# Shaping a minibinder's interface with a Rothia DUF4303 protein

The target was a DUF4303 domain-containing protein from Rothia, possibly a single domain of it: MLQKMVTEAVIHDFYGLQKLAGEKTIYGCALVTDSDFGSVFMSMNTVREAGDPTSYDWDIYSWEYTNGQLNNSKLPGVSKELWRLLDRSGDSLQDTVLPVFVQALKHLQQDVARTGCDTDTICFFITITDDDNAENIENMTARDINSGRTLNAFLTRP

The starting design was a 92-residue minibinder: MSVRHAVRFTIEHGGRRYTAIAHMRLNPETMEVDGIILSISDDDDPEGSMKVLKLANPPPPVEGFSPELLEAIKERVAEEAREFLEEQRAAA

This is the structural model for those sequences.
């Protein structure tokens, strides 16, 4: 049940942000959470024209788009459910929720590819804003989801 | 240069309770908050959801959240950020 809810929200909100971005080239899309996995939002960034991905900005706090810019965003409902589950658990949801986020981004990547978009130009990943292990999680999830030049640029980011 | 931090808190405003998670980018040299992405829910609204927004200066209008509430949240986040950064400085 959680998996379906998250996957549907992630796909819905990504296409919402893609529409908002118009003709710009999407190169990065992240699910961002806290160390307890009690919330989630989507951050996304673009460039005006595709170029050398080694020059891309991978700091999600600099990125232009979040699902909060969407009137009909679905991820806020996911955050409410995660918060409810966290309150009942009392411990971080990482072990149960991180795989759900990864699977959702894999489904998104596959769905985007099916529409004819070149997903080798987009790096999807998960990050955690208050965890010393965030870079490892970012790299591990990116490797699991993506392939191609943009993934390689992400993994070798400074 | 920049440091990431998240803080979770509740705030009461206008007789309602809100739960907030502020995701912050901080500058430890200037002791300033460079960016805030806020997840916020009205706890007294059973049909509400946890919305996300970037807190600008001034905050953008957000349906269901008064400007006064958003300013109070900004003040709380700035306080939490300063306390965290002072703790980090003392540890260095």
């Amino acid at each position: 049940m959680l998996q379906k809810m998250v996957t549907e929200a992630v796909i819905h909100d990504f296409y919402g942000l893609q529409k908002l971005a118009g003709e710009k080239t999407i190169y990065g899309c992240a699910l961002v959470t806290d160390s307890d996995f009690g919330s989630v939002f989507m951050s996304m960034n673009t460039v005006r024209e595709a170029g050398d991905p080694t020059s891309y900005d991978w700091d999600i706090y600099s990125w232009e788009y979040t699902n909060g810019q969407l009137n009909n965003s679905k991820l806020p409902g996911v955050s409410k459910e995660l918060w409810r589950l966290l309150d009942r658990s009392g411990d971080s949801l990482q072990d149960t929720v991180l795989p759900v986020f990864v699977q959702a981004l894999k489904h998104l990547q596959q769905d985007v590819a099916r529409t004819g978009c070149d997903t080798d130009t987009i790096c999807f990943f998960i990050t955690i804003t208050d965890d010393d292990n965030a870079e490892n999680i970012e790299n591990m999830t990116a490797r699991d989801i993506n392939s191609g030049r943009t993934l390689n640029a992400f993994l070798t980011r400074p | 240069m920049s440091v990431r931090h998240a803080v979770r808190f509740t705030i009461e405003h206008g007789g309602r309770r809100y739960t907030a998670i502020a995701h912050m980018r901080l500058n430890p040299e200037t002791m300033e908050v460079d960016g805030i992405i806020l997840s916020i829910s009205d706890d007294d609204d059973p049909e509400g959801s946890m919305k996300v927004l970037k807190l600008a200066n001034p905050p953008p209008p957000v349906e269901g959240f008064s400007p006064e509430l958003l300013e109070a949240i900004k003040e709380r986040v700035a306080e939490e950020a300063r306390e965290f950064l002072e703790e980090q400085r003392a540890a260095a």

The site combined target strand residues (F41, T127), loops (D34, S39, D59, T129) and helices (Y61, S79, K80, W83), offering aromatic rings amid polar and charged groups. The binder faced it with four strands and a loop.

Every structure and binding effect described here was predicted by computation, and none was measured. Each step made one change to the binder and was compared with the reference, the best design up to that point.

## The middle strands and nearby loops

Step 1 made H23E on strand 2, where the histidine lay against target T33, D34, F41 and T129 and hydrogen-bonded to T129. Incorporating it was predicted to reduce affinity sharply. The variant could not be placed reliably on the target, so any reason was tentative, but a negative charge may have been unwelcome between target F41 and D34.

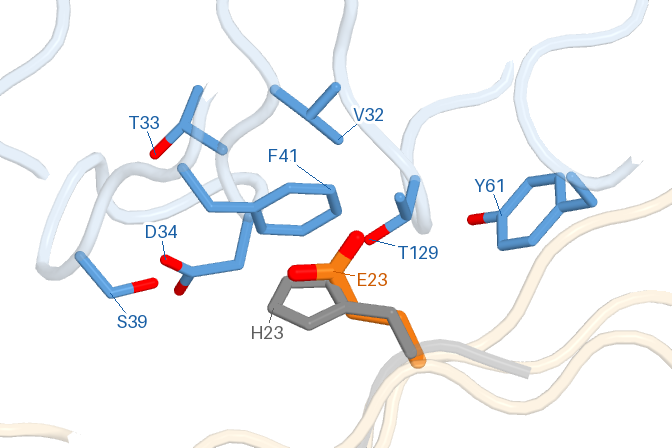
H23E laid onto the earlier pose, with the old side chain gray, the new one orange, and target residues including D34, F41 and T129 blue. Here and below, any dashes link polar atoms that lie close in one sampled model; only those that persist from model to model count as bonds in the text.

Step 2 tried S39E on strand 3, replacing a serine that only grazed target F41. The modelled result was an improvement in binding, and this design became the reference. The glutamate rested on target F41 and hydrogen-bonded to the target's own S39 and to S79, probably because it could reach hydroxyls that serine could not. Elsewhere, binder K54 and the M24 backbone gained hydrogen bonds to target Y61, while binder M50 lost its backbone bond to target P76.

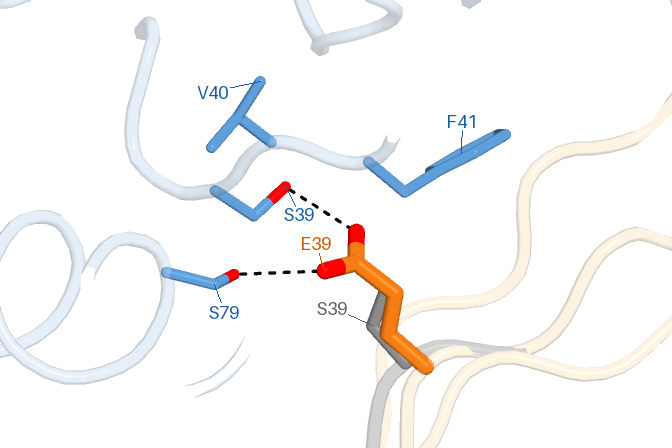
Binder S39E beside target S39, V40, F41 and S79.

Step 3 introduced P60E at a loop proline with no lasting target contact. The computed verdict was probably no real difference, and the reference stood. The glutamate found no steady partner either, suggesting that this position lay outside the interface.

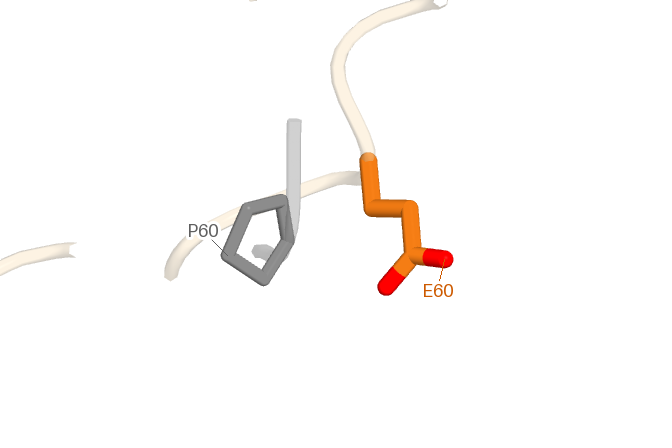
P60E, with no target residue near enough to draw.

Step 4, H23F, replaced the histidine that now touched target F41 and hydrogen-bonded to T129. Predicted binding afterward was weaker. Phenylalanine spread across target V32, T33, D34, F41 and T129, but its ring could not form that hydrogen bond, and the backbone bond between binder H5 and target T129 also disappeared. Broader packing apparently did not repay these polar losses.

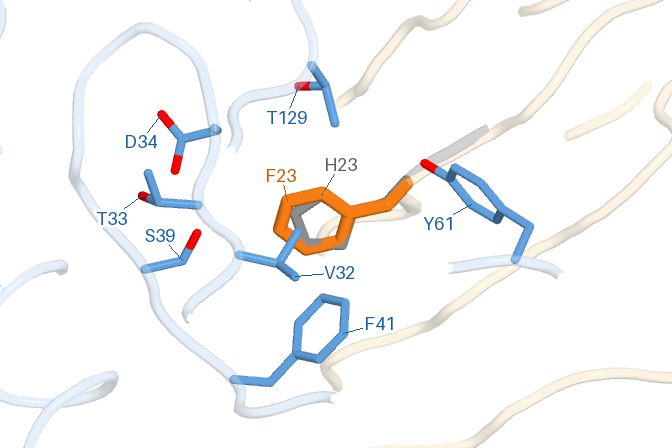
H23F among target V32, T33, D34, F41 and T129.

Step 5 made P46I in a loop where the proline brushed target K80. Incorporating it was not expected to alter affinity, and it was not kept. The isoleucine's backbone hydrogen-bonded to that lysine, but such a bond may be worth little where water competes for it.

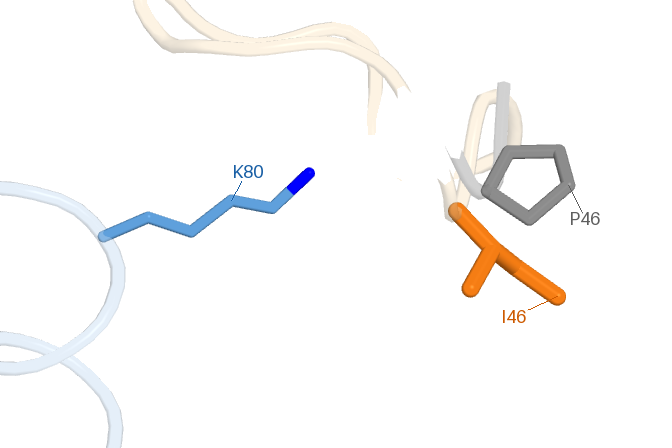
P46I next to target K80.

## Charged side chains and the loop facing the target helix

Step 6 tried K54P on strand 4, where the lysine hydrogen-bonded to the backbone of target Y61 and W63. The predicted result was a loss of binding. Proline held no steady contact, and binder M24 lost its backbone bond to target Y61. The missing hydrogen-bond donor was a likely cause, although proline can also distort a strand.

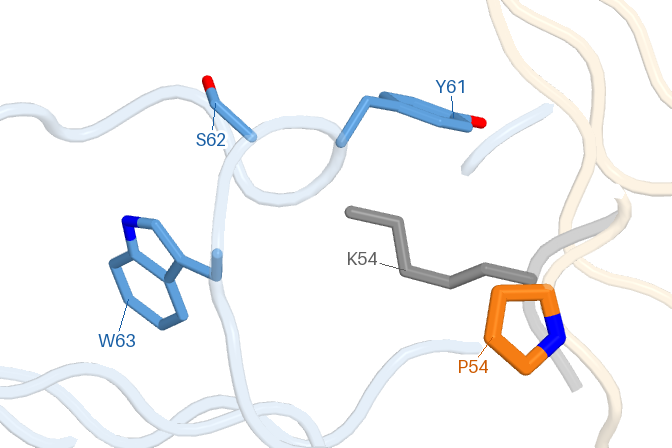
K54P near target Y61, S62 and W63.

Step 7, R8M on strand 1, replaced an arginine that formed salt bridges with target D34 and D36 and leaned on W83. The prediction pointed to a loss in affinity. Methionine still touched the tryptophan but could not pair with the aspartates, suggesting that packing was only part of the arginine's contribution.

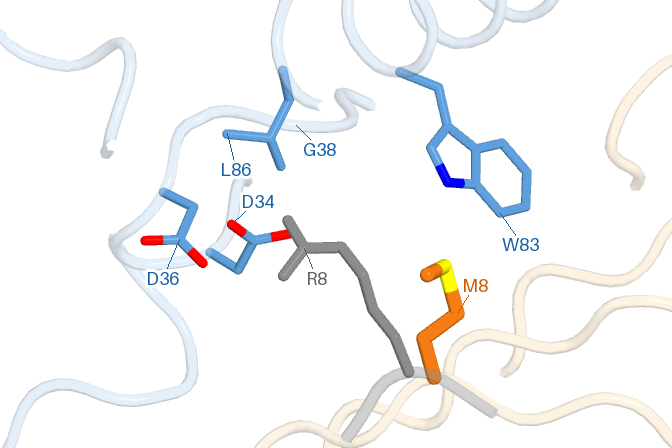
R8M with target D34, D36, G38 and W83.

Step 8 introduced R4L on the same strand. This arginine hydrogen-bonded to target T127 and the I128 backbone, lay against T129 and formed a salt bridge with E138. Modelled binding after the change was weaker. Leucine touched only target Y61, and a short, nonpolar side chain presumably could not stand in for that polar network.

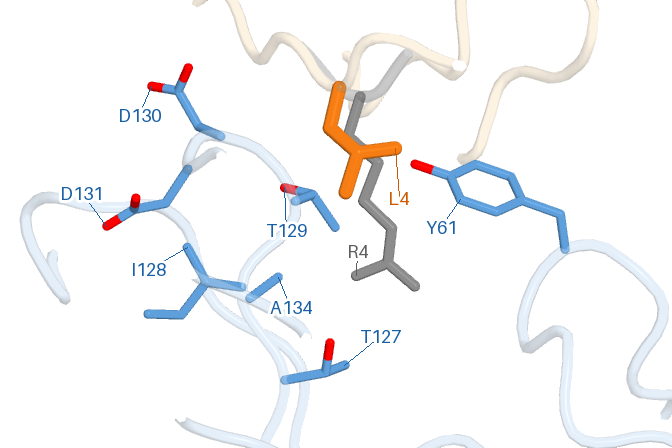
R4L near target Y61, T127, I128 and T129.

Step 9, K54R, returned to the lysine that held the backbone of target Y61 and W63. Incorporating it left predicted affinity about the same, so the reference kept lysine. Arginine bonded to the same backbone partners. Together with the proline result, this suggested that either long, positive donor would serve.

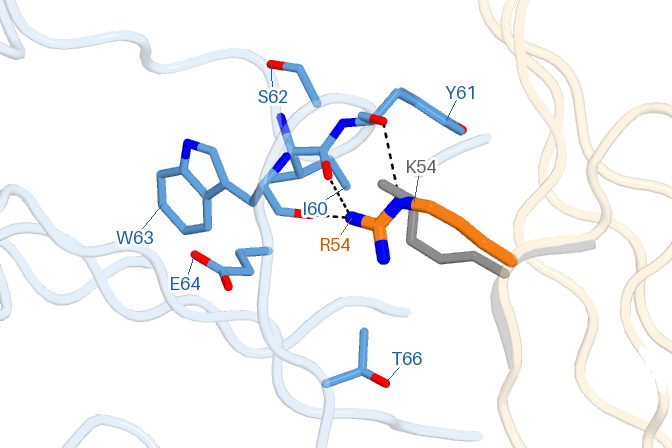
K54R alongside target Y61, S62 and W63.

Step 10 made M50L in the loop before strand 4, where methionine rested on target S79. The computed result was an improvement in binding, and M50L joined S39E in the reference. Leucine nestled against target P76, K80 and W83, its branched shape probably fitting this helix face better. Binder S41 also gained a hydrogen bond to target K80, as did binder R8 to the target G38 backbone.

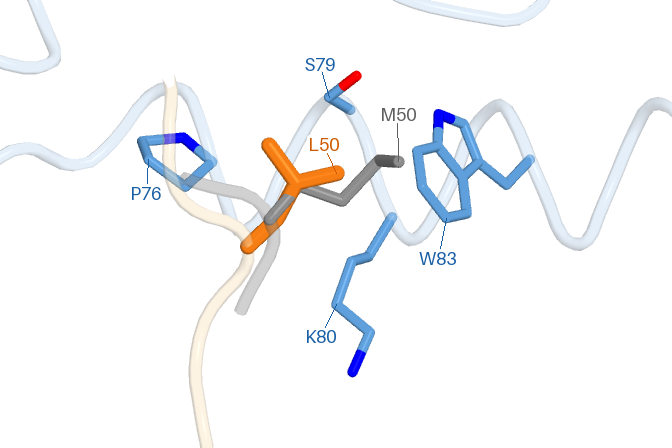
M50L against target P76, S79, K80 and W83.

## The sheet facing target T129, Y61 and W83

Step 11 tried A6S on strand 1, where alanine sat against target T129 and D130. The computed verdict was a large loss in affinity. Serine hydrogen-bonded to target T129 and still touched D130, but the bonds from binder R8 to target G38 and binder M24 to target Y61 vanished. Removing water from a hydroxyl in this snug spot may have cost more than the new bond returned.

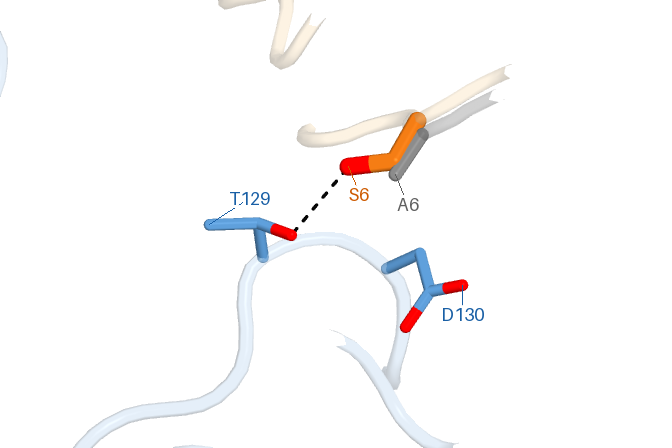
A6S beside target T129 and D130.

Step 12, H23Y, again replaced the histidine that touched target F41 and hydrogen-bonded to T129. Binding afterward was predicted to be weaker. Tyrosine contacted target V32, T33, F41 and T129 and hydrogen-bonded to target S39 instead, while binder E39 and V52 lost contact with target F41. No replacement showed histidine's bond to T129, which suggested that a compact polar ring suited this position.

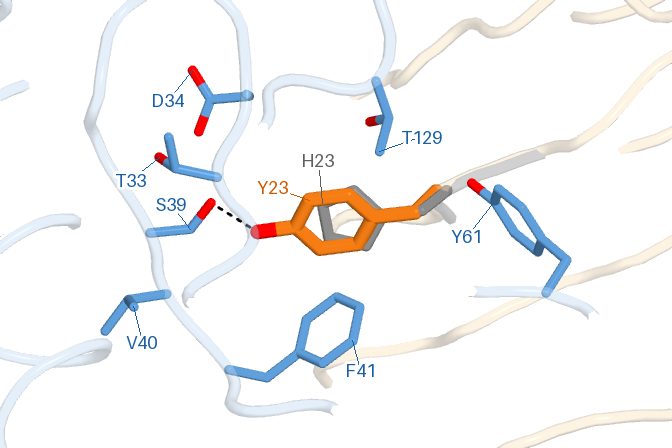
H23Y among target T33, S39, F41 and T129.

Step 13 introduced G35I on strand 3, at a glycine only just in reach of target Y61. Incorporating it was expected to reduce affinity greatly. Isoleucine made no steady target contact, and binder R4 and H5 lost their hydrogen bonds to the target's T127 to T129 stretch. The added bulk may have shifted the sheet.

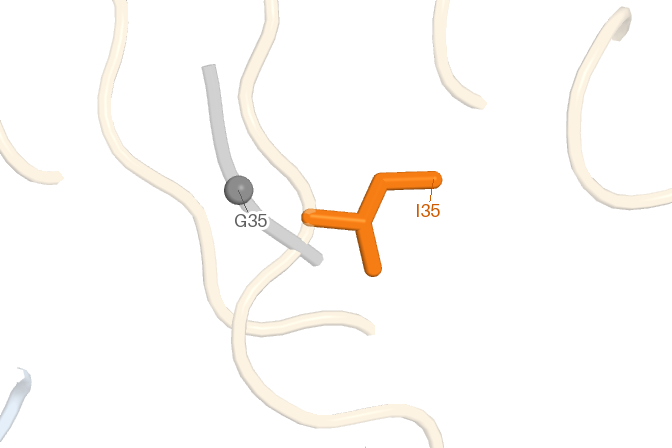
G35I, with the old binder laid onto the new pose and no target residue near enough to draw.

Step 14 made R25K on strand 2, where arginine formed a salt bridge with target D59 and lay on Y61. The modelled result was essentially no change in binding, and arginine stayed. Lysine kept both interactions, so a positive charge on a long side chain seemed sufficient.

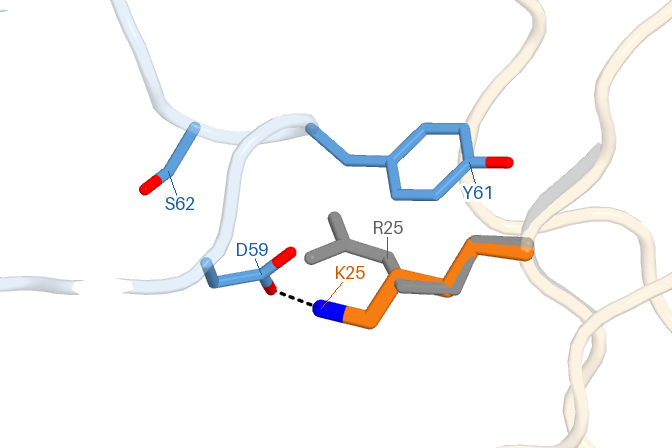
R25K with target D59, Y61 and S62.

Step 15 tried A20V, also on strand 2, at an alanine that skimmed target W83. The prediction indicated a steep loss in affinity. Valine had no lasting target contact; binder S41 lost its bond to target K80, while binder R8 gained a salt bridge with target D87. These contacts did not explain so large an effect.

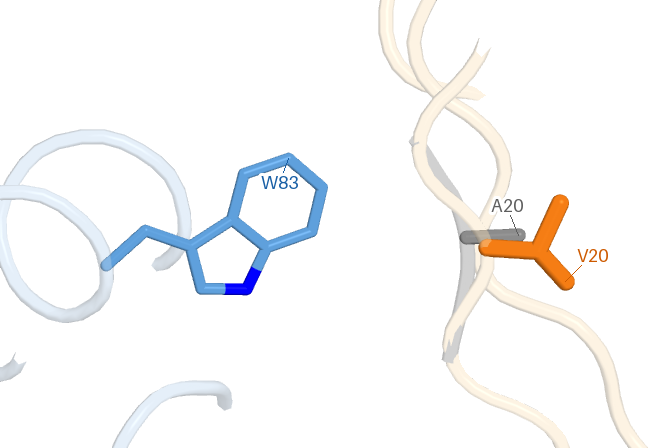
A20V near target W83.

Step 16, H5K on strand 1, replaced a histidine whose backbone hydrogen-bonded to that of target T129. Computed binding afterward was about the same, and the change was not kept. Lysine preserved the bond, probably because it involved only main-chain atoms.

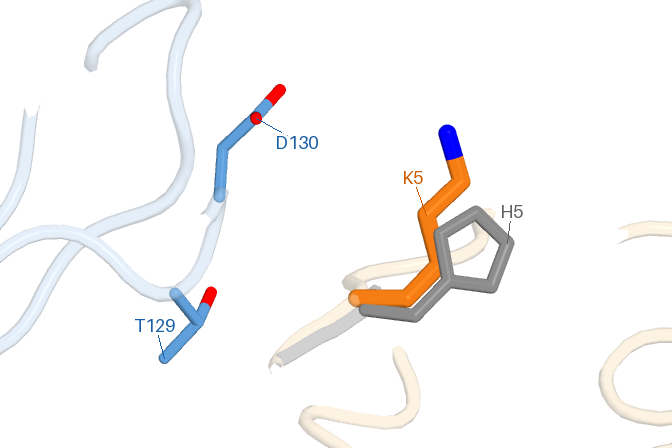
H5K beside target T129 and D130.

Step 17 made E39G, replacing the glutamate that lay on target F41 and hydrogen-bonded to target S39 and S79. Incorporating it was predicted to reduce affinity severely. Glycine kept only a faint touch on target F41, and binder H5 lost its backbone bond to target T129. Like the original serine, it apparently lacked the reach this position called for.

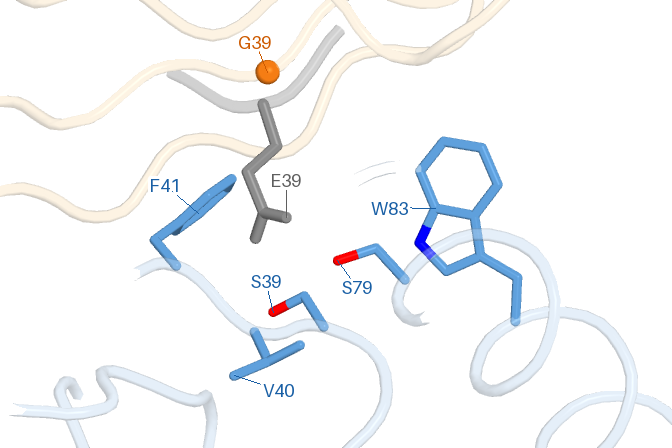
Binder E39G with target S39, F41, S79 and W83.

## The interface as a whole

The best design carried S39E+M50L, had a confidently modelled interface and was predicted to bind far better than the start: MSVRHAVRFTIEHGGRRYTAIAHMRLNPETMEVDGIILEISDDDDPEGSLKVLKLANPPPPVEGFSPELLEAIKERVAEEAREFLEEQRAAA

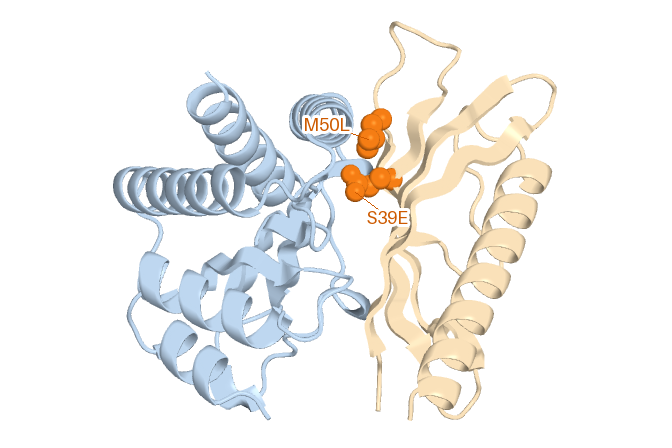
The final complex, with the target pale blue, the binder pale orange and the S39E+M50L side chains as orange spheres.

The predictions favored polar side chains able to reach specific partners. On the binder, these were glutamate at 39 for target S39 and S79, histidine at 23 for target T129, arginine at 4 for target T127, I128 and E138, and arginine at 8 for target W83 and the acidic loop leading to G38. Either lysine or arginine served at binder 25, opposite target D59, and at binder 54, opposite the target Y61 and W63 backbone.

For packing, they favored leucine over methionine at binder 50, against target P76, K80 and W83. Binder T19 and I21 also covered target W83, and binder I37 and V52 covered target F41, though these positions were never varied.

The predictions argued against trading the polar anchors for nonpolar residues, and against an acid or a larger ring at binder 23. They also favored leaving the small binder residues A6, A20 and G35 alone, even though the latter two hardly met the target.